A leucine at the start of a helix, surrounded by binder side chains in the starting model, marked this site on a DUF4168 domain-containing protein from Hymenobacteraceae.

Target sequence: MMNTLLKNLLICAGLLLTLAAQGQDLKNNPRLQERLLQVKLREIQKTLMLSDDKMKALTPIYKRYDNEITTIHKNRQVKGQGTNINNLTSEEADKLVVQQLDNAVKMSTVRKNYYSEFKTVLTPQQVMAMFRAEAQIRRRVMMEMRRRLENRTK

Starting design, an 83-residue minibinder: MSEEFLEKLEILTKEVVKESFKGSGKSEEQIERIQLIVGFLVMDFREDLVGLTDEEIKEHIKYLVYYLRGAKQDDPYDDGEDD

Modelled complex:
Amino acid sequence: MMNTLLKNLLICAGLLLTLAAQGQDLKNNPRLQERLLQVKLREIQKTLMLSDDKMKALTPIYKRYDNEITTIHKNRQVKGQGTNINNLTSEEADKLVVQQLDNAVKMSTVRKNYYSEFKTVLTPQQVMAMFRAEAQIRRRVMMEMRRRLENRTK
Amino acid sequence: MSEEFLEKLEILTKEVVKESFKGSGKSEEQIERIQLIVGFLVMDFREDLVGLTDEEIKEHIKYLVYYLRGAKQDDPYDDGEDD
């Protein structure tokens, strides 16, 4: 039960449950966007072992950065995603290639634009770890949801 | 929490996911799978949705869809390793 994969699933589930409990105490602003942001920040704090003072300084910078990343996700085209490459027309494949390259450029551009602000609080090594942790958090949430789906459909 | 409210959350989740992937080319089975995945996340946050209008709930569900829409291929820092 406590192997690395299961531990990661329990961590993701625990973060979501903890945020739900904390949301009961938030007055006049129980917005899901803010709750999800707090989950990300808590995981970043744990991963980077940041003090509360460092987190207080990081939070407003990360919030603006996260809003720009969310916009990239919002605007991502989903047409043809998951289609077997042999079943795509050349036009469909072209659009997917361009979209993927565009999104990678947009992600890197946002990160580059915010890097100088992040460095006012974090070391370069910590910024690198933060970007990696962010990607891993999204994957862990998705893996937990897939695990629940697999258990339900049995 | 009322059974009626939970059923409403399920209905709104299905609507939002279906609209979010309209024109995607995904099969009905693929859409249903996404609806279930998003539904699990919606249920984790169900207490925060109490007292909201249907439209407000849909906007929150859309935000969850956006968060999950990210792809490994779009993120240079996503090295694909499972933790």

The binder's second and third helices lay against that leucine, target Leu32, and a helix rich in methionine and arginine, while its acidic tail reached further arginines. Each variant was compared with the parent, the best design so far. All structures and binding effects were computed, and none was tested experimentally.

## Variant 1: F40Y, D44P, L68I

The model suggested that these swaps lowered affinity. In the binder's second helix, Phe40 had packed against target Met145, Arg148, Leu149 and Arg152; tyrosine kept only Met145. Proline, a poor helix former, removed Asp44's salt bridge to target Arg148, and Ile68 lost target Met142.

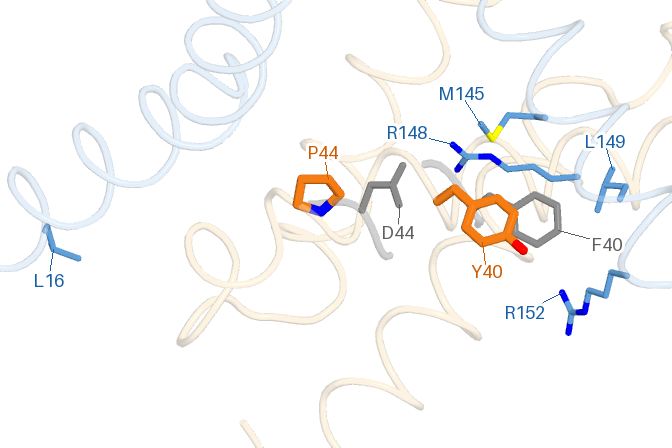
F40Y and D44P near target Met145, Arg148, Leu149 and Arg152, with old side chains gray, new ones orange and target residues blue. In every panel, a dashed line is a polar contact in that particular model; the text follows the consensus of the predictions, so the two can differ.

## Variant 2: L36F, Y67V, Y77T

Against the parent, this trio was at a large predicted disadvantage and could not be placed reliably. Binder Tyr67 had spanned target Leu36, Lys40, Arg138 and Val141, probably too far for valine. The other swaps altered side chains resting on target Leu149 and Phe131, respectively.

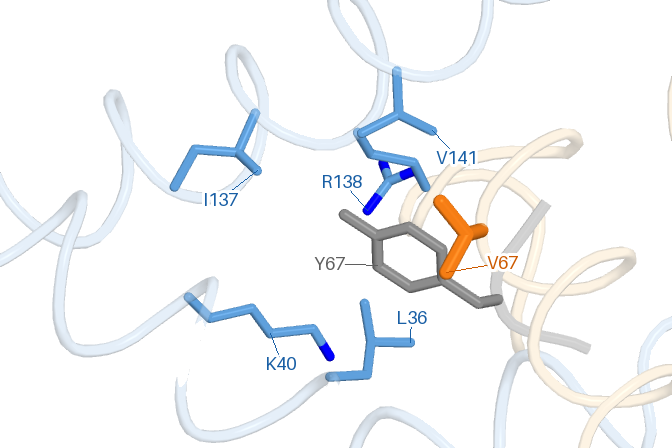
Y67V, overlaid on the parent's pose, near target Leu36, Lys40, Arg138 and Val141.

## Variant 3: F21K, F40M

In silico, affinity declined sharply with these swaps, leaving the pose uncertain. Lysine put a charge where binder Phe21 had touched target Val78, and flexible methionine may have replaced Phe40's broad ring poorly.

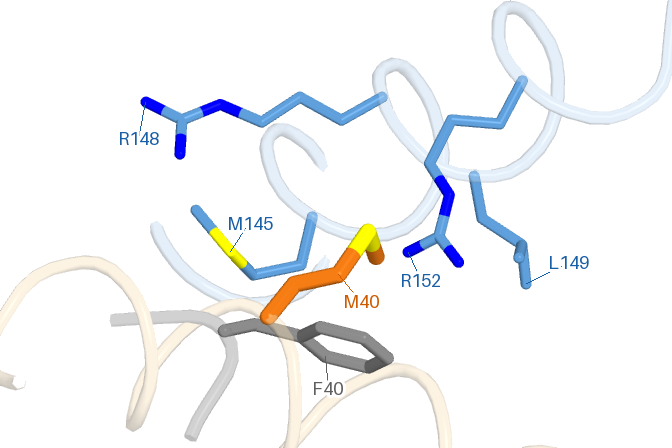
F40M near target Met145, Arg148, Leu149 and Arg152.

## Variant 4: L41N, Y63Q

This pair rendered the binder much less potent in the prediction, with no dependable pose. Binder Leu41 had covered target Val141 and Met145, and Tyr63 had met Gln33, Leu36 and Thr70. Polar amides probably suited these largely nonpolar surfaces less well.

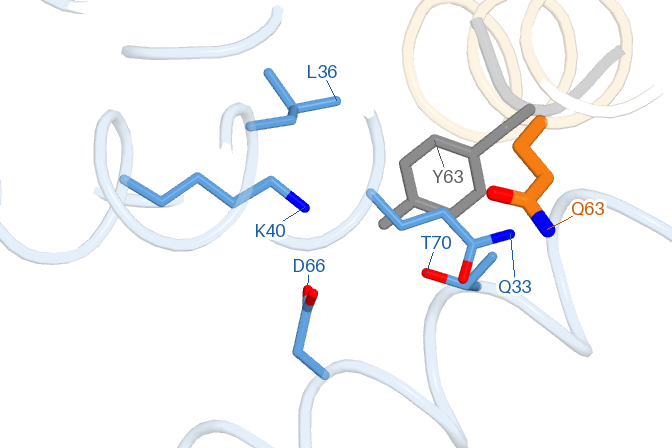
Y63Q, overlaid on the parent's pose, near target Gln33, Leu36 and Thr70.

## Variant 5: S24L, E47S, D48W

In this model, the three swaps appeared to leave binding far weaker and the pose unresolved. Tryptophan could not reproduce binder Asp48's salt bridge to target Arg35. Leucine added bulk where Ser24's backbone had bonded to target Gly80, while Glu47 had made no lasting contact.

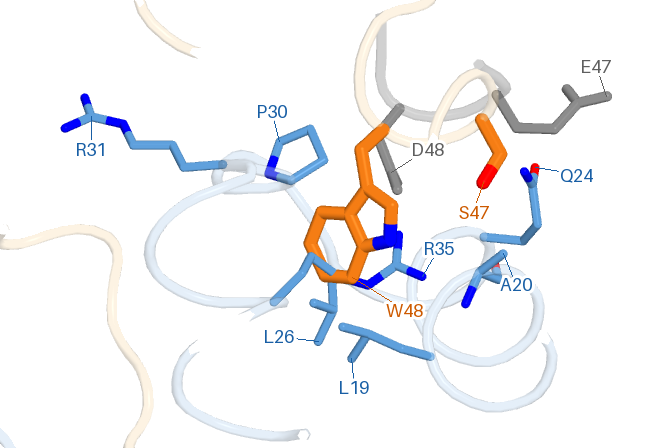
D48W and E47S, overlaid on the parent's pose, near target Arg31 and Arg35.

## Variant 6: L49F, H60N

The model suggested that these swaps raised affinity greatly. In the binder's third helix, His60 had hydrogen-bonded to target Leu32's backbone; asparagine bonded to the backbones of both Arg31 and Leu32 and packed against Pro30. Its compact amide may suit the exposed backbone at a helix start. Phe49 also reached target Leu32, where leucine had made no steady contact, so either swap could have helped. This became the parent.

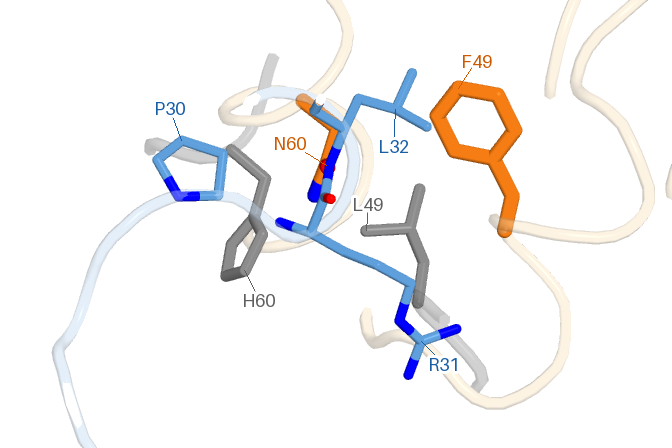
H60N and L49F near target Pro30, Arg31 and Leu32.

## Variant 7: K26Y, L68M

Set against the new parent, this pair had the predicted advantage. Binder Tyr26 added target Gln81 to lysine's contact with Gly82. Met68 kept leucine's contact with target Met142 and gained a backbone hydrogen bond to Arg138, perhaps because an unbranched chain settled more easily. Both were carried forward.

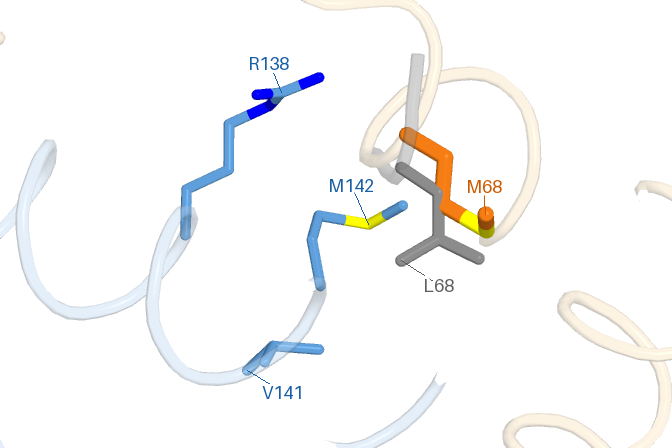
L68M near target Arg138, Val141 and Met142.

## Variant 8: Q30F, Q73W

With these swaps, in silico affinity fell steeply. Binder Phe30 found no stable partner, while Trp73 packed on target Gln100, which glutamine had only grazed. Binder Val50 lost its backbone bond to target Arg31, but the contacts did not readily explain so large a drop.

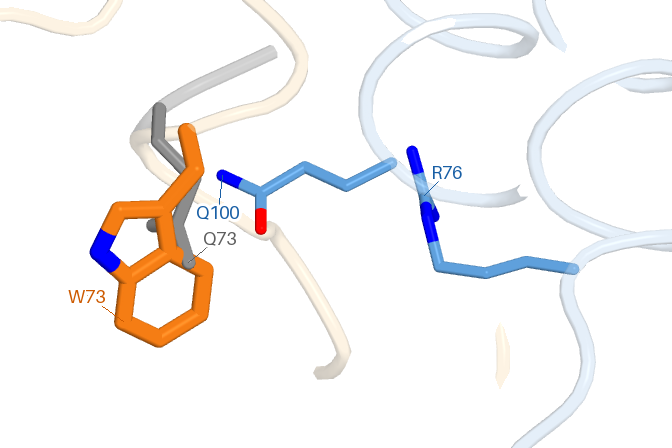
Q73W near target Arg76 and Gln100.

## Variant 9: Y26K, F49L, D83L

These swaps rendered the binder more potent in the model. Two restored starting residues: Lys26 only brushed target Gln81 and Gly82, while Leu49 now kept the Leu32 contact, suggesting that neither ring was essential. At the binder's tip, Asp83 had lain against target Met143; leucine moved to Met142, a plausible hydrophobic match. This became the parent.

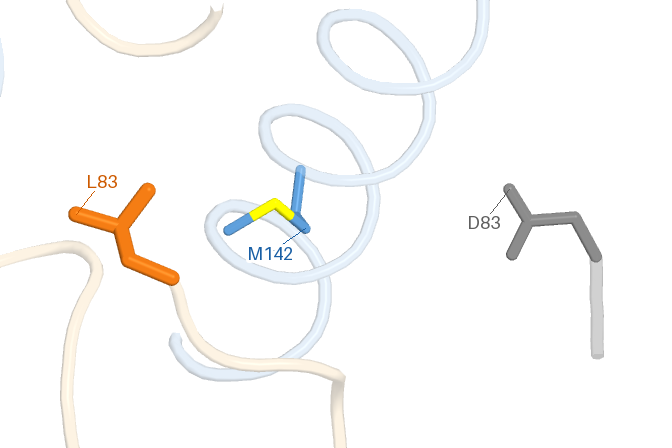
D83L near target Met142, with the old binder overlaid on the new pose.

## Variant 10: R33I, F45E

In this model, the pair appeared to leave the binder much worse at binding, without a trustworthy pose. Binder Phe45 had covered target Leu32, Arg35 and Leu36, so glutamate probably put a charge against the leucines. Isoleucine shortened the side chain that had reached target Leu149.

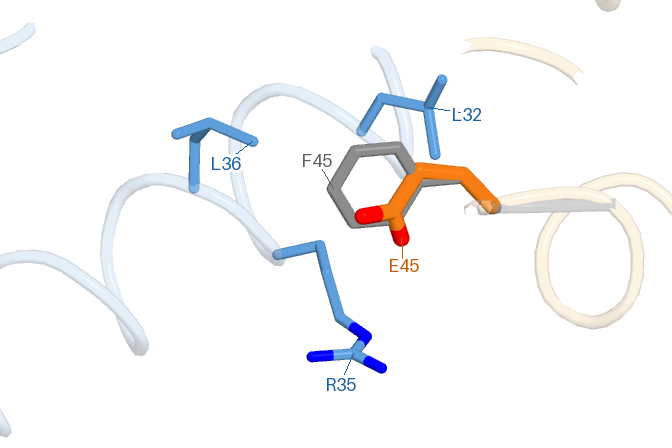
F45E, overlaid on the parent's pose, near target Leu32, Arg35 and Leu36.

## Variant 11: Y63W, E81H

The model suggested much lower affinity after these swaps. Binder Tyr63 had fitted among target Pro30, Leu32, Gln33, Leu36 and Thr70; tryptophan, perhaps too bulky, met only Lys27 and Leu32. Binder position 81 switched its backbone bond from target Arg138 to Arg139, and the whole pose shifted.

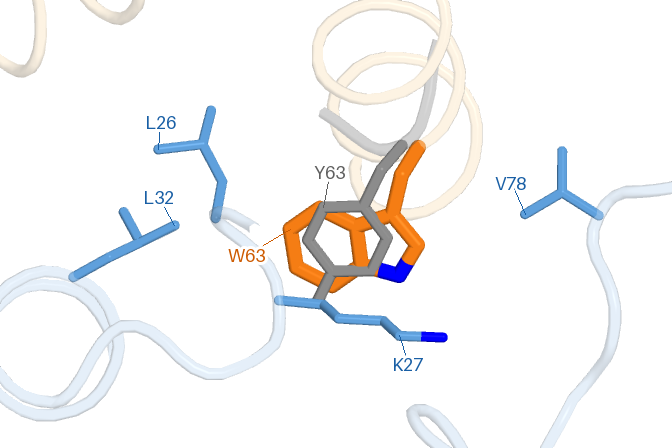
Y63W near target Lys27 and Leu32, with the old binder overlaid on the new pose.

## Variant 12: N60D, G70F

Between this pair and the parent, predicted binding strongly favored the parent. Binder Asp60 still touched target Leu32 but lost asparagine's hydrogen bonds to the backbone, possibly because a carboxylate cannot donate them. Phe70 gained packing on target Gln81 and Gly82, but binder Ser24 lost its hold on that loop.

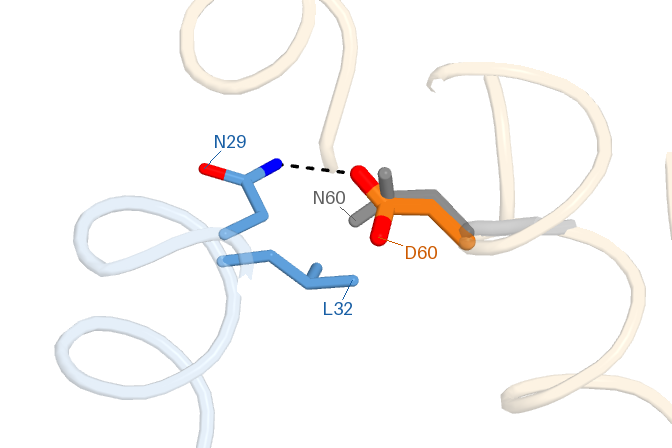
N60D near target Asn29 and Leu32, with the old binder overlaid on the new pose.

## Variant 13: F40L, F45D

In silico, this variant's affinity dropped far below the parent's. Binder Leu40 merely grazed target Leu149, giving up phenylalanine's broad coverage. Asp45 formed a salt bridge with target Arg35 but lost Leu36, and the pose moved. The new charge pair apparently could not replace the packing.

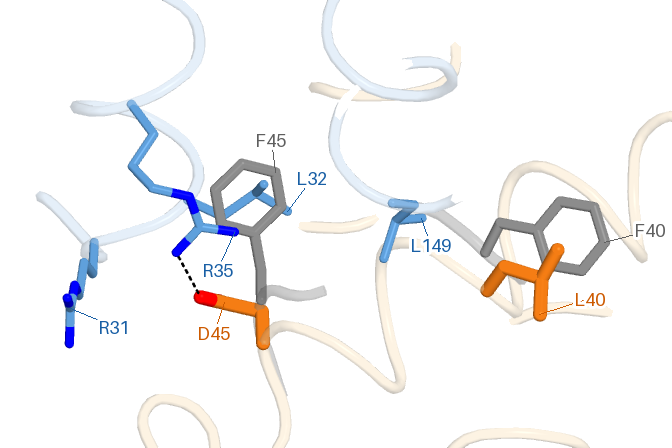
F45D and F40L near target Leu32, Arg35 and Leu149, with the old binder overlaid on the new pose.

## Variant 14: G23K, Y66F

These swaps rendered the binder far less potent, as modelled. Binder Gly23 had paired backbone to backbone with target Gly80; lysine lost that bond, perhaps by restricting the loop's shape. Without its hydroxyl, the ring at binder position 66 kept target Lys74 but lost His73.

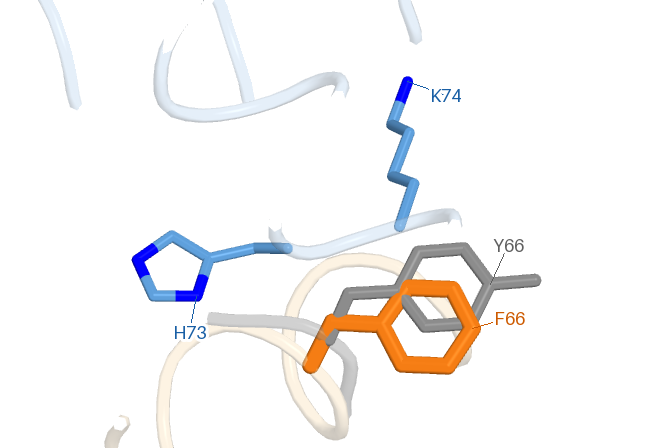
Y66F near target His73 and Lys74.

## Variant 15: Y67S, E81Y

In this model, the two swaps appeared to weaken binding greatly. Binder Tyr67 had packed on target Leu36, Lys40 and Arg138 and bonded to Arg138's backbone; serine scarcely reached that surface. Tyr81 gained packing on target Arg139, Met142 and Met143, apparently too little to compensate.

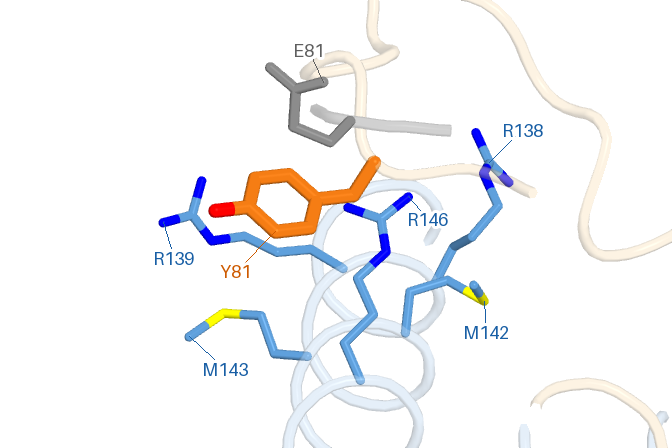
E81Y near target Arg138, Arg139, Met142 and Met143.

## Variant 16: L52D, Q73Y

The model suggested that this pair reduced affinity. Binder Asp52 traded packing on target Arg31 for a salt bridge, while nearby Val50 lost its backbone bond to that arginine. Tyr73 still touched target Gln100 but lost glutamine's hydrogen bond.

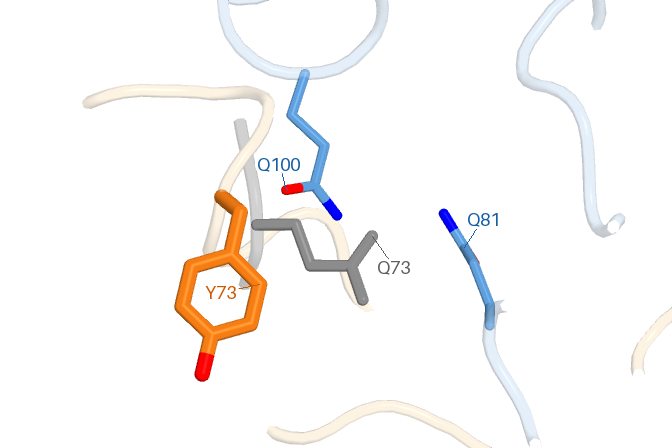
Q73Y near target Gln81 and Gln100.

## Variant 17: Y63D, M68L

Against these swaps, the parent kept the predicted advantage. Binder Asp63 gained a salt bridge to target Arg31 and a bond to Gln33's backbone, but lost Pro30, Leu36 and Thr70. Leu68 kept its backbone bond to target Arg138, so that bond did not require methionine, but no longer packed on Arg138 or Val141.

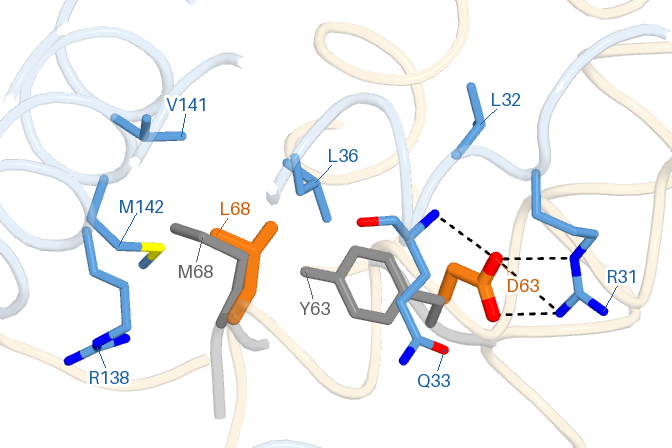
Y63D and M68L near target Arg31, Leu32, Gln33, Arg138, Val141 and Met142.

## What the target wanted

Variant 9 was the best design, with a confidently modelled interface and much stronger predicted binding than the start. It differed by H60N, L68M and D83L.

Final sequence: MSEEFLEKLEILTKEVVKESFKGSGKSEEQIERIQLIVGFLVMDFREDLVGLTDEEIKENIKYLVYYMRGAKQDDPYDDGEDL

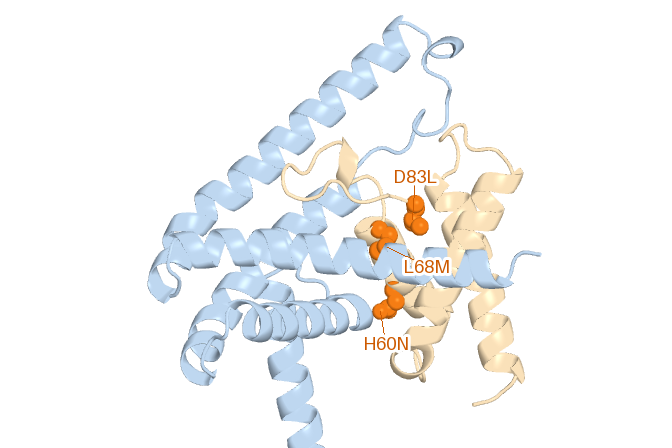
The final complex, with the target pale blue, the binder pale orange and changed side chains as orange spheres.

Because swaps always came in groups, each position's preference was an inference. The predictions favored enclosing target Leu32 with binder Phe45, Leu49, Tyr63 and Leu64, with Asn60's amide bonding to the adjacent backbone. Along the target's methionine-rich helix, they favored binder Phe40 over Met145 and Leu149, tyrosine at 67, and hydrophobic side chains at 41, 68 and 83. Small binder residues at 23 and 24 paired with the target's Gly80 loop, while aspartates at 44 and 48 and in the tail met its arginines.

The predictions disfavored shrinking or enlarging the binder's aromatics at 40, 45, 63 and 67, replacing Asn60 with an acid, and putting rings at 73. Although the site was rich in arginine, every variant that traded packing for a new salt bridge was predicted to bind less well.